Client: The target is the tyrosine specific protein phosphatases domain-containing protein from Levilinea saccharolytica.

Target sequence: MEPCSNPLPFPKTYWVLPGRLLAGPHPGSQDPTVTDQQLHALLDCGVRSILNLQEAAEMDQADPPYAPYWLRLQELTDARGLAFRWQRHPIPDYTAPTPQDMRRILDALDGALASEGAVYLHCWGGVGRTGTVVGCFLARRGLAVGEEALQLLNQLRQVIPNARSAPESEAQIALVRAWPIGA

Starting minibinder: QKYDLEGKTAEELATLAAEILYMVSQQNAKNPSPANERMIKRLRQFKRDFRADRGVSGADAARALREILSQ

A model of the two together, with the target as the first chain:
């Protein structure tokens, strides 16, 4: 699947590396038709790996409940004959991971990016936890560091109408601001 | 047990527990039962207790989940 000419598969998504790294919100919906549309859109844009930053219990209180989208994703990728990798790297909502945990997440992200296809990185809203990882990733790759990493993160998000500033918490912002180039 | 729990990390087992919780919750919504309500509670507690950030081994998590599913 060729990358789209940078179209966005559904609202609140944004390319961090065009055609290679996409970031955004939880791709599943309480409406299974919307889930199917969004999962197909991810596959159509070339996504072949997902890193899910949510905790396994995070959505247990939802009413109606969310179906585990990764089960439906498995059905869709099997039907297309696609190799696909789904991983969970949980960060508690509104928290910053430790530097050690962030390095592990960035290593997993680099590993996913070494394979063919694009990677989708998400949390619930695509703002806090996802923004924290993207900001630190920009520093790891030498694309921006410190305050410039925060600025570039928010520039990339300008494709989202009325985009919220990312990340969310002071601890998340501080981690991105402090993340050393190349770490 | 229907599920293969051996050789999985605690986080993989927590993800499996989320899948099972969804299925049991759907069954319980259609036909409420005390057995399903107890399993829902135990699966939610399992996911809180056997988180990756607590350093729990896959073997201990598998033992705990197996006990929940065997009832």
């Amino acid at each position: 699947m060729e990358p789209c000419s940078n179209p966005l598969p559904f609202p609140k998504t944004y390319w961090v590396l065009p055609g290679r790294l996409l970031a955004g919100p939880h791709p599943g919906s309480q409406d299974p038709t919307v889930t199917d549309q969004q999962l197909h859109a991810l596959l159509d844009c070339g996504v072949r790996s997902i890193l899910n930053l949510q905790e396994a219990a995070e959505m247990d209180q939802a009413d109606p409940p969310y179906a585990p989208y990764w089960l439906r994703l498995q059905e869709l990728t099997d039907a297309r004959g696609l190799a696909f990798r789904w991983q969970r790297h949980p960060i508690p909502d509104y928290t910053a991971p430790t530097p050690q945990d962030m390095r592990r997440i960035l290593d997993a992200l680099d590993g996913a990016l070494a394979s063919e296809g694009a990677v989708y990185l998400h949390c619930w809203g695509g703002v806090g936890r996802t923004g924290t990882v993207v900001g630190c990733f920009l520093a790891r790759r030498g694309l921006a560091v410190g305050e410039e990493a925060l600025q570039l993160l928010n520039q990339l998000r300008q494709v989202i109408p009325n985009a919220r500033s990312a990340p969310e918490s002071e601890a998340q912002i501080a981690l991105v601001r402090a993340w050393p180039i190349g770490a | 047990q229907k599920y293969d729990l051996e050789g999985k990390t605690a986080e993989e087992l927590a993800t499996l527990a989320a899948e099972i919780l969804y299925m049991v919750s759907q069954q319980n919504a259609k036909n409420p039962s005390p057995a399903n309500e107890r399993m829902i509670k135990r699966l939610r507690q399992f996911k809180r207790d056997f988180r990756a950030d607590r350093g729990v081994s896959g073997a201990d998590a598998a033992r705990a989940l197996r006990e929940i599913l065997s009832q």

Consultant: The structures and effects described here come from a prediction model and may not reflect real binding.

Client: Is K47R predicted to hurt the binder's binding?

Consultant: Yes, badly. K47, on the binder's second helix, lies against the target's A56 and A57, hydrogen bonds to the A56 backbone and forms a salt bridge with D60. With arginine, the model cannot place the binder reliably. The charge is unchanged, so the broader guanidinium tip may fit this loop poorly. The starting design remains the parent.

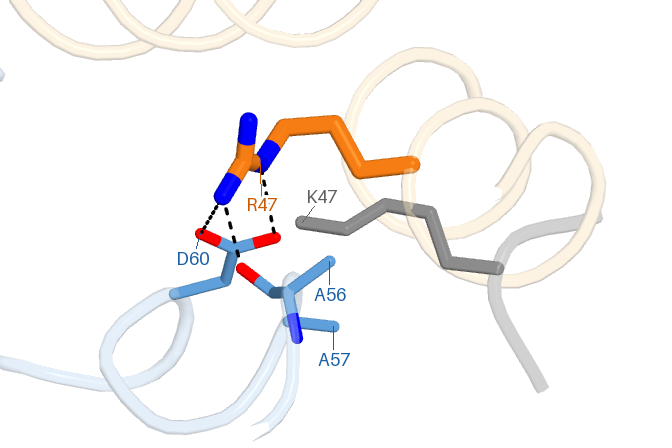
K47R beside the target's A56, A57 and D60, with the old side chain gray, the new one orange and target residues blue. These views use one predicted model apiece and draw its polar contacts as dashes; the text counts only contacts that most of the models share.

Client: Is the target expected to be bound less tightly after E11R and Y22V?

Consultant: Yes, far less tightly, and no dependable complex emerges. Both edits are on the binder's first helix. E11 pairs with the target's R88 and rests on P90, while Y22 covers the target loop from P65 to P68. Arginine would put like charges together, and valine is probably too small to span that loop, but this design cannot separate the two effects.

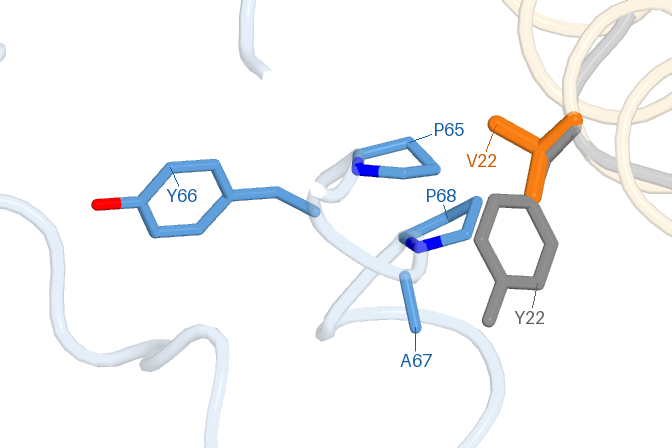
Y22V overlaid on the parent's pose, with the target's P65, Y66, A67 and P68.

Client: Is the design with K47V and R51T predicted to be a stronger or weaker binder than the parent?

Consultant: Much weaker, with its position on the target uncertain. The parent's K47 and R51 form salt bridges from the second helix to the target's D60 and E55. Two short, branched, neutral residues can make neither bridge, and they also suit a helix less well. Either edit could be responsible.

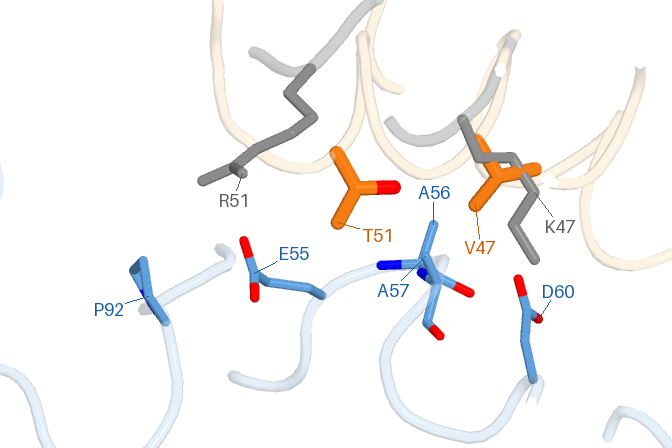
K47V and R51T overlaid on the parent's pose, near the target's E55, A56, A57, D60 and P92.

Client: Are A14K and R51Q likely to be harmful to binding?

Consultant: Yes, likely very harmful, and the model settles on no clear arrangement. The binder's A14, on the first helix, only grazes the target's A56, and a lysine may not have room there. Glutamine at 51 also gives up the charge that pairs with the target's E55. Both explanations are plausible, and neither is isolated.

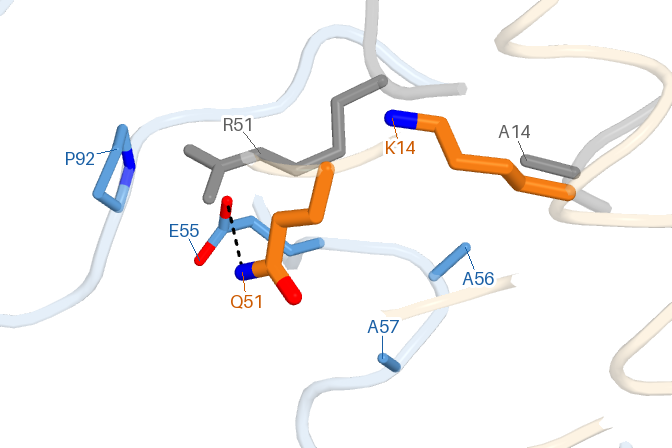
R51Q and A14K near the target's E55, A56, A57 and P92.

Client: Does E11R on its own hurt predicted binding?

Consultant: Yes, severely, again without a trustworthy pose. The parent's glutamate lies against the target's R88 and P90 and complements the charge of R88. A longer, positive side chain would probably repel that arginine and crowd the site. This edit suffices for a loss like the one seen with Y22V alongside it, so that pair tells us little about valine.

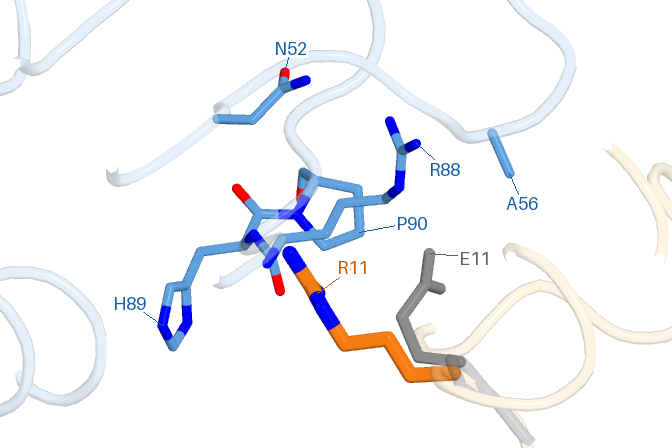
E11R overlaid on the parent's pose, with the target's N52, A56, R88, H89 and P90.

Client: Will the target be bound less tightly after K47L, going by the prediction?

Consultant: No, more tightly. Leucine rests on the target's A57 and gives up lysine's salt bridge to D60 and hydrogen bond to A56. Elsewhere, the binder's S25 gains contact with the target's P65, while its R44 loses a hydrogen bond to the D60 backbone. Position 47 apparently needs no positive charge, and a medium-sized nonpolar side chain may suit the alanine surface better than lysine or arginine. This design becomes the parent.

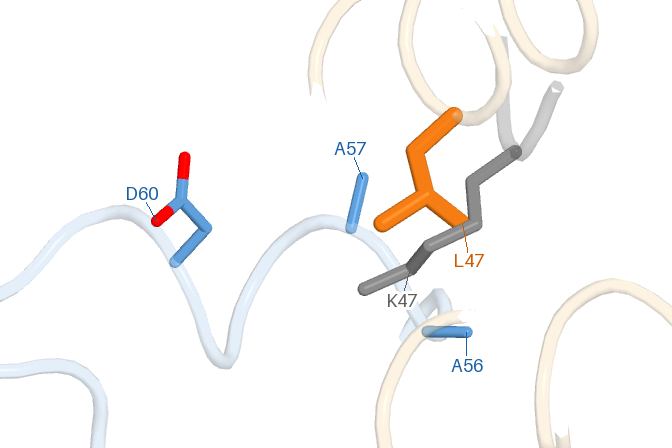
K47L beside the target's A56, A57 and D60.

Client: Is the R44Q design expected to be stronger or weaker than that parent?

Consultant: Weaker. R44, on the binder's second helix, lies against the target's D60 and forms a salt bridge with it. The shorter, neutral glutamine hardly reaches D60. With lysine gone from 47, this remaining charge pair may matter all the more, so R44 stays.

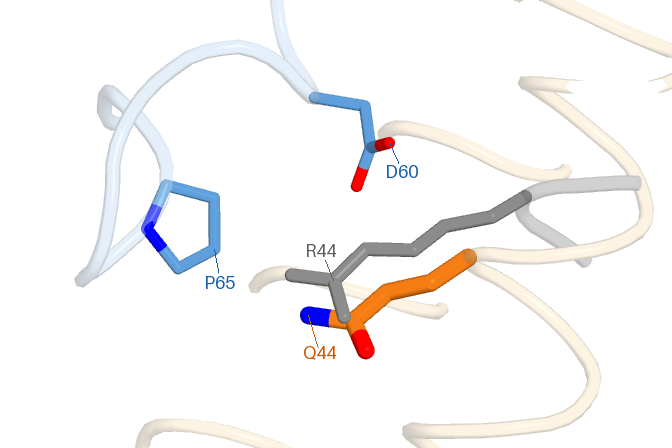
R44Q with the target's D60 and P65.

Client: Are E19R and L47E likely to harm binding?

Consultant: Yes, the predicted loss is large, and the binder has no well-defined placement. Its E19, on the first helix, nestles against the target's P68, W70 and L71 and hydrogen bonds to W70. Arginine cannot accept a hydrogen bond as glutamate does. Meanwhile, L47E replaces a nonpolar contact on the target's A57 with a negative charge near D60. The loss could come from either or both.

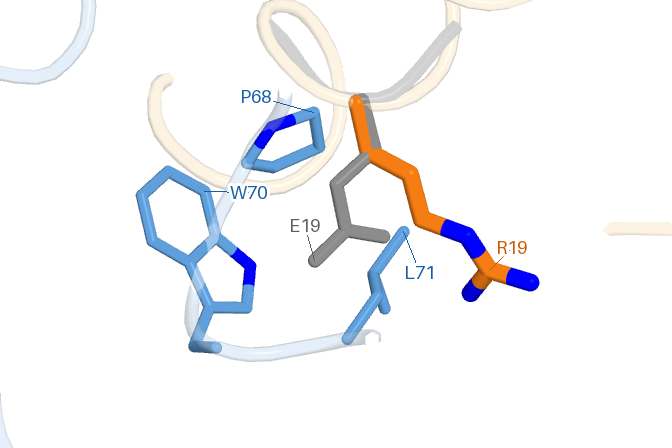
E19R overlaid on the parent's pose, with the target's P68, W70 and L71.

Client: Do E11A and A18L hurt the binder in the model?

Consultant: Yes, they greatly weaken predicted binding and leave the docking unresolved. Alanine at 11 is too short to keep glutamate's contacts with the target's R88 and P90. The binder's A18, midway along the first helix, sits on the target's A56, where a branched leucine might fit awkwardly. Because the edits come together, this does not show that position 18 must stay small.

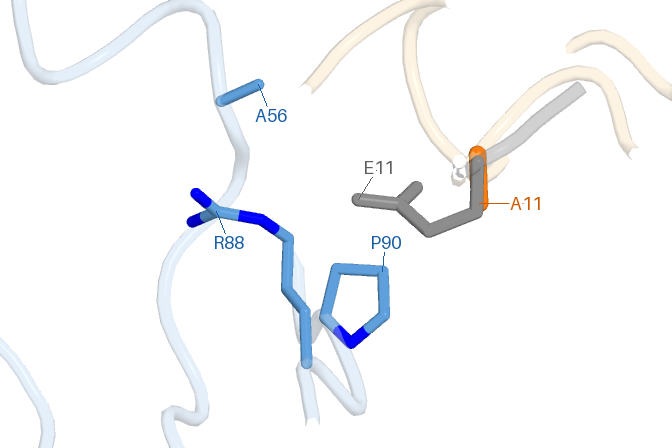
E11A overlaid on the parent's pose, with the target's A56, R88 and P90.

Client: Should we expect the target to be bound less tightly after A18Y?

Consultant: No, more tightly. Where alanine meets only the target's A56, tyrosine reaches M59, P68 and W70 and hydrogen bonds to the Y66 backbone. The ring seems to fill a nonpolar hollow while its hydroxyl finds a polar partner. The binder's R44 also regains its hydrogen bond to the D60 backbone and R51 gains a salt bridge to D60, though L21 loses touch with that residue. A18Y joins K47L in the parent.

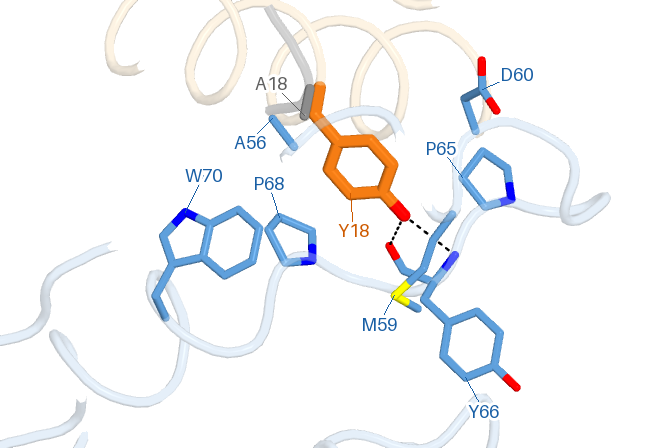
A18Y among the target's A56, M59, D60, P65, Y66, P68 and W70.

Client: Does the A10G design come out stronger or weaker than the parent?

Consultant: Neither, it is predicted to be about on par. Position 10, near the start of the binder's first helix, has no lasting contact with the target as either residue, so removing the methyl group presumably costs the interface little. The parent keeps alanine.

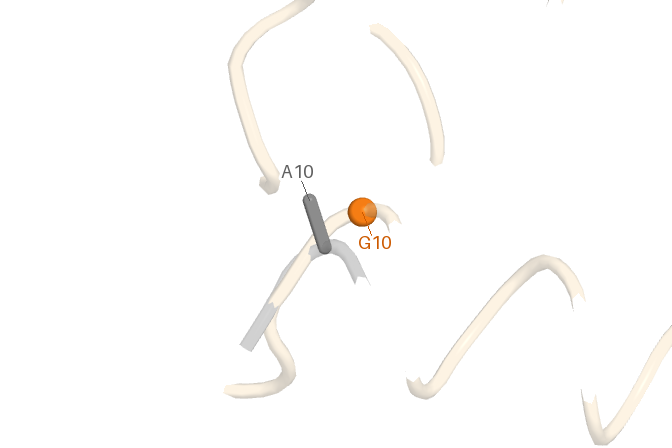
A10G, with no target residue close enough to be drawn.

Client: Is Y22H likely to be harmful to binding?

Consultant: Yes, likely harmful. Tyrosine spans the target's P65, Y66, A67 and P68, whereas histidine keeps only the last two. The binder's Y18 picks up P65, but E19 loses P68, S25 loses P65 and R44 loses a hydrogen bond to the A62 backbone. A smaller, more polar ring seems to cover this proline-rich loop less well, so Y22 stays.

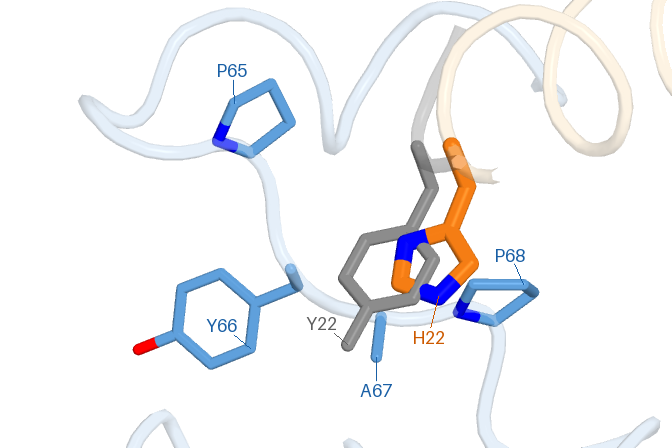
Y22H against the target's P65, Y66, A67 and P68.

Client: Are T15Q and F50M predicted to hurt binding?

Consultant: No, together they help. In the parent, T15 on the first helix touches the target's W70 and hydrogen bonds to R88. The longer glutamine keeps both and also reaches W86. Position 50, on the second helix, makes no consistent target contact before or after. The added tryptophan contact is an appealing explanation, but methionine could act through the binder's own packing, so neither edit earns the credit alone. Both pass into the parent.

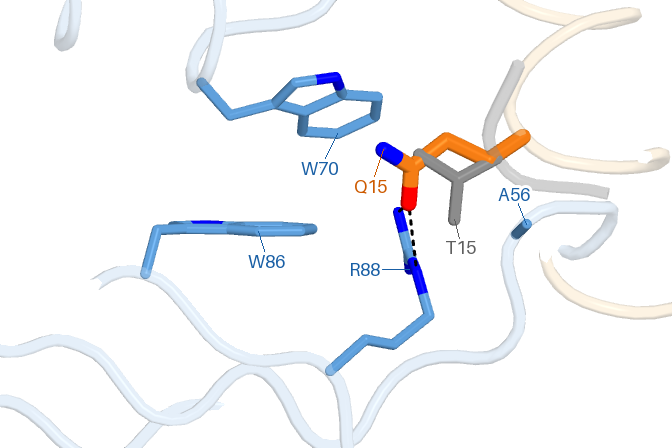
T15Q with the target's A56, W70, W86 and R88.

Client: Is the target modelled as less tightly bound after E11N?

Consultant: Yes, less tightly. The binder's E11 now hydrogen bonds to the target's A56 backbone, besides contacting P90 and pairing with R88. Asparagine only brushes those three residues. The binder's Y18 also loses M59, and a new hydrogen bond from its R48 to the target's Q61 apparently does not compensate. Asparagine is both shorter and neutral, so reach or charge could explain the loss. E11 stays.

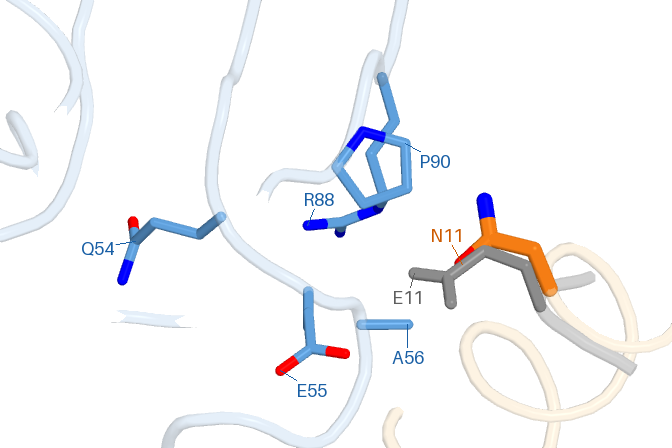
E11N near the target's Q54, E55, A56, R88 and P90.

Client: Is the R48K design a stronger or weaker binder than the parent, as computed?

Consultant: Neither, about the same. R48, on the binder's second helix, skims the target's D60 and Q61, and lysine skims D60 alone. Exchanging one positive residue for another at the fringe of the interface seems to matter little. The parent is unchanged.

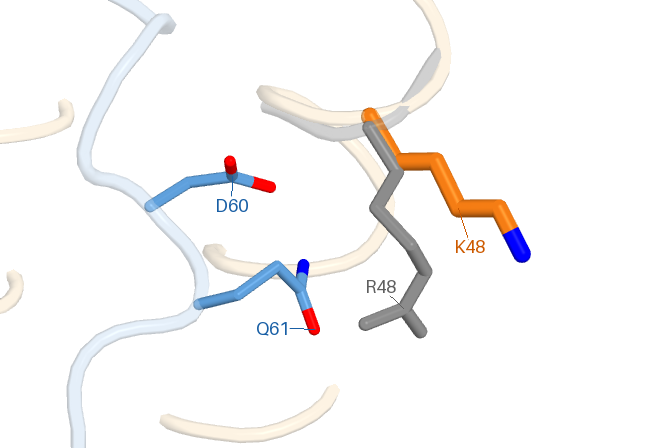
R48K near the target's D60 and Q61.

Client: Is Q15I likely to harm binding?

Consultant: Yes, likely by a wide margin. Isoleucine touches the target's A56, W70 and R88, but loses glutamine's contact with W86 and its hydrogen bond to R88. The binder's E11 also loses its salt bridge to R88, although Y18 gains contact with Y66. Threonine and glutamine both hydrogen bond to R88, which suggests that this site needs a polar group despite the neighboring tryptophans. Q15 stays.

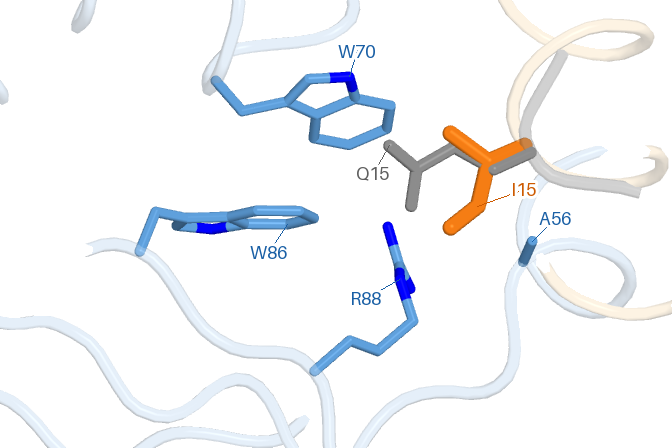
Q15I with the target's A56, W70, W86 and R88.

Client: Does E11Q hurt predicted binding?

Consultant: No, it is essentially unchanged. Glutamine loses the target's R88 but keeps the hydrogen bond to the A56 backbone and the contact with P90. Elsewhere, the binder's A14 settles on A56, Y18 touches Y66 and R44 forms a salt bridge with D63, while R51 loses a hydrogen bond to the A57 backbone. Set beside asparagine, this suggests that reach matters more than negative charge at 11 in this parent. With no clear gain, E11 is retained.

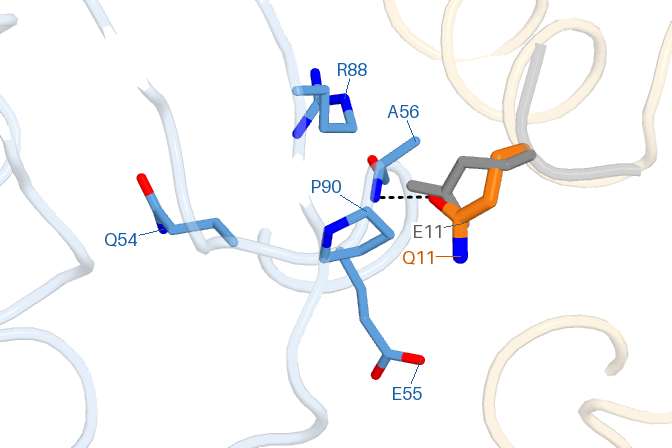
E11Q near the target's Q54, E55, A56, R88 and P90.

Client: Which design is best overall?

Consultant: The one carrying T15Q, A18Y, K47L and F50M. It is predicted to bind far better than the starting design, with a confidently modelled interface.

Final sequence: QKYDLEGKTAEELAQLAYEILYMVSQQNAKNPSPANERMIKRLRQFLRDMRADRGVSGADAARALREILSQ

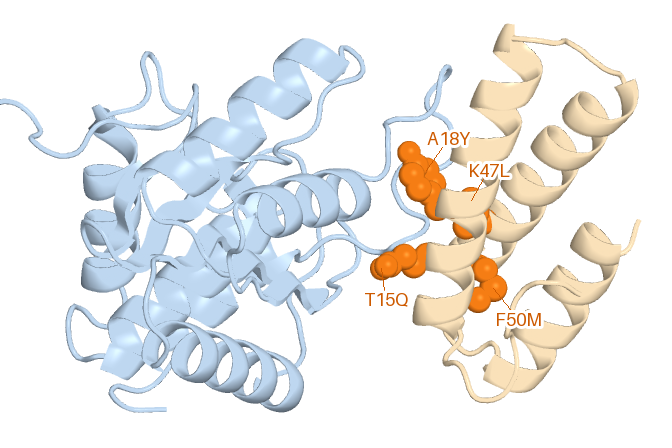
The final complex, with the target pale blue, the binder pale orange and the side chains that differ from the start as orange spheres.

Client: What does this target want from a binder?

Consultant: On the binder's first helix, the predictions favor tyrosines at 18 and 22, one reaching the target's M59, P68 and W70 and the other covering P65 to P68. Position 15 suits a polar side chain that hydrogen bonds to the target's R88, and position 11 suits glutamate or glutamine, long enough to reach the A56 backbone and P90. The binder's E19 hydrogen bonds to W70, though its contribution is never isolated.

On the second helix, they favor leucine at 47 against the target's A57 and arginine at 44 toward D60. The binder's R51 and, in the following loop, R54 meet the target's D60 and E55, though neither is edited alone. Positions 10 and 48 tolerate the small changes tried. The predictions argue against arginine at 11 or 47, asparagine at 11, isoleucine at 15, histidine at 22 and glutamine at 44.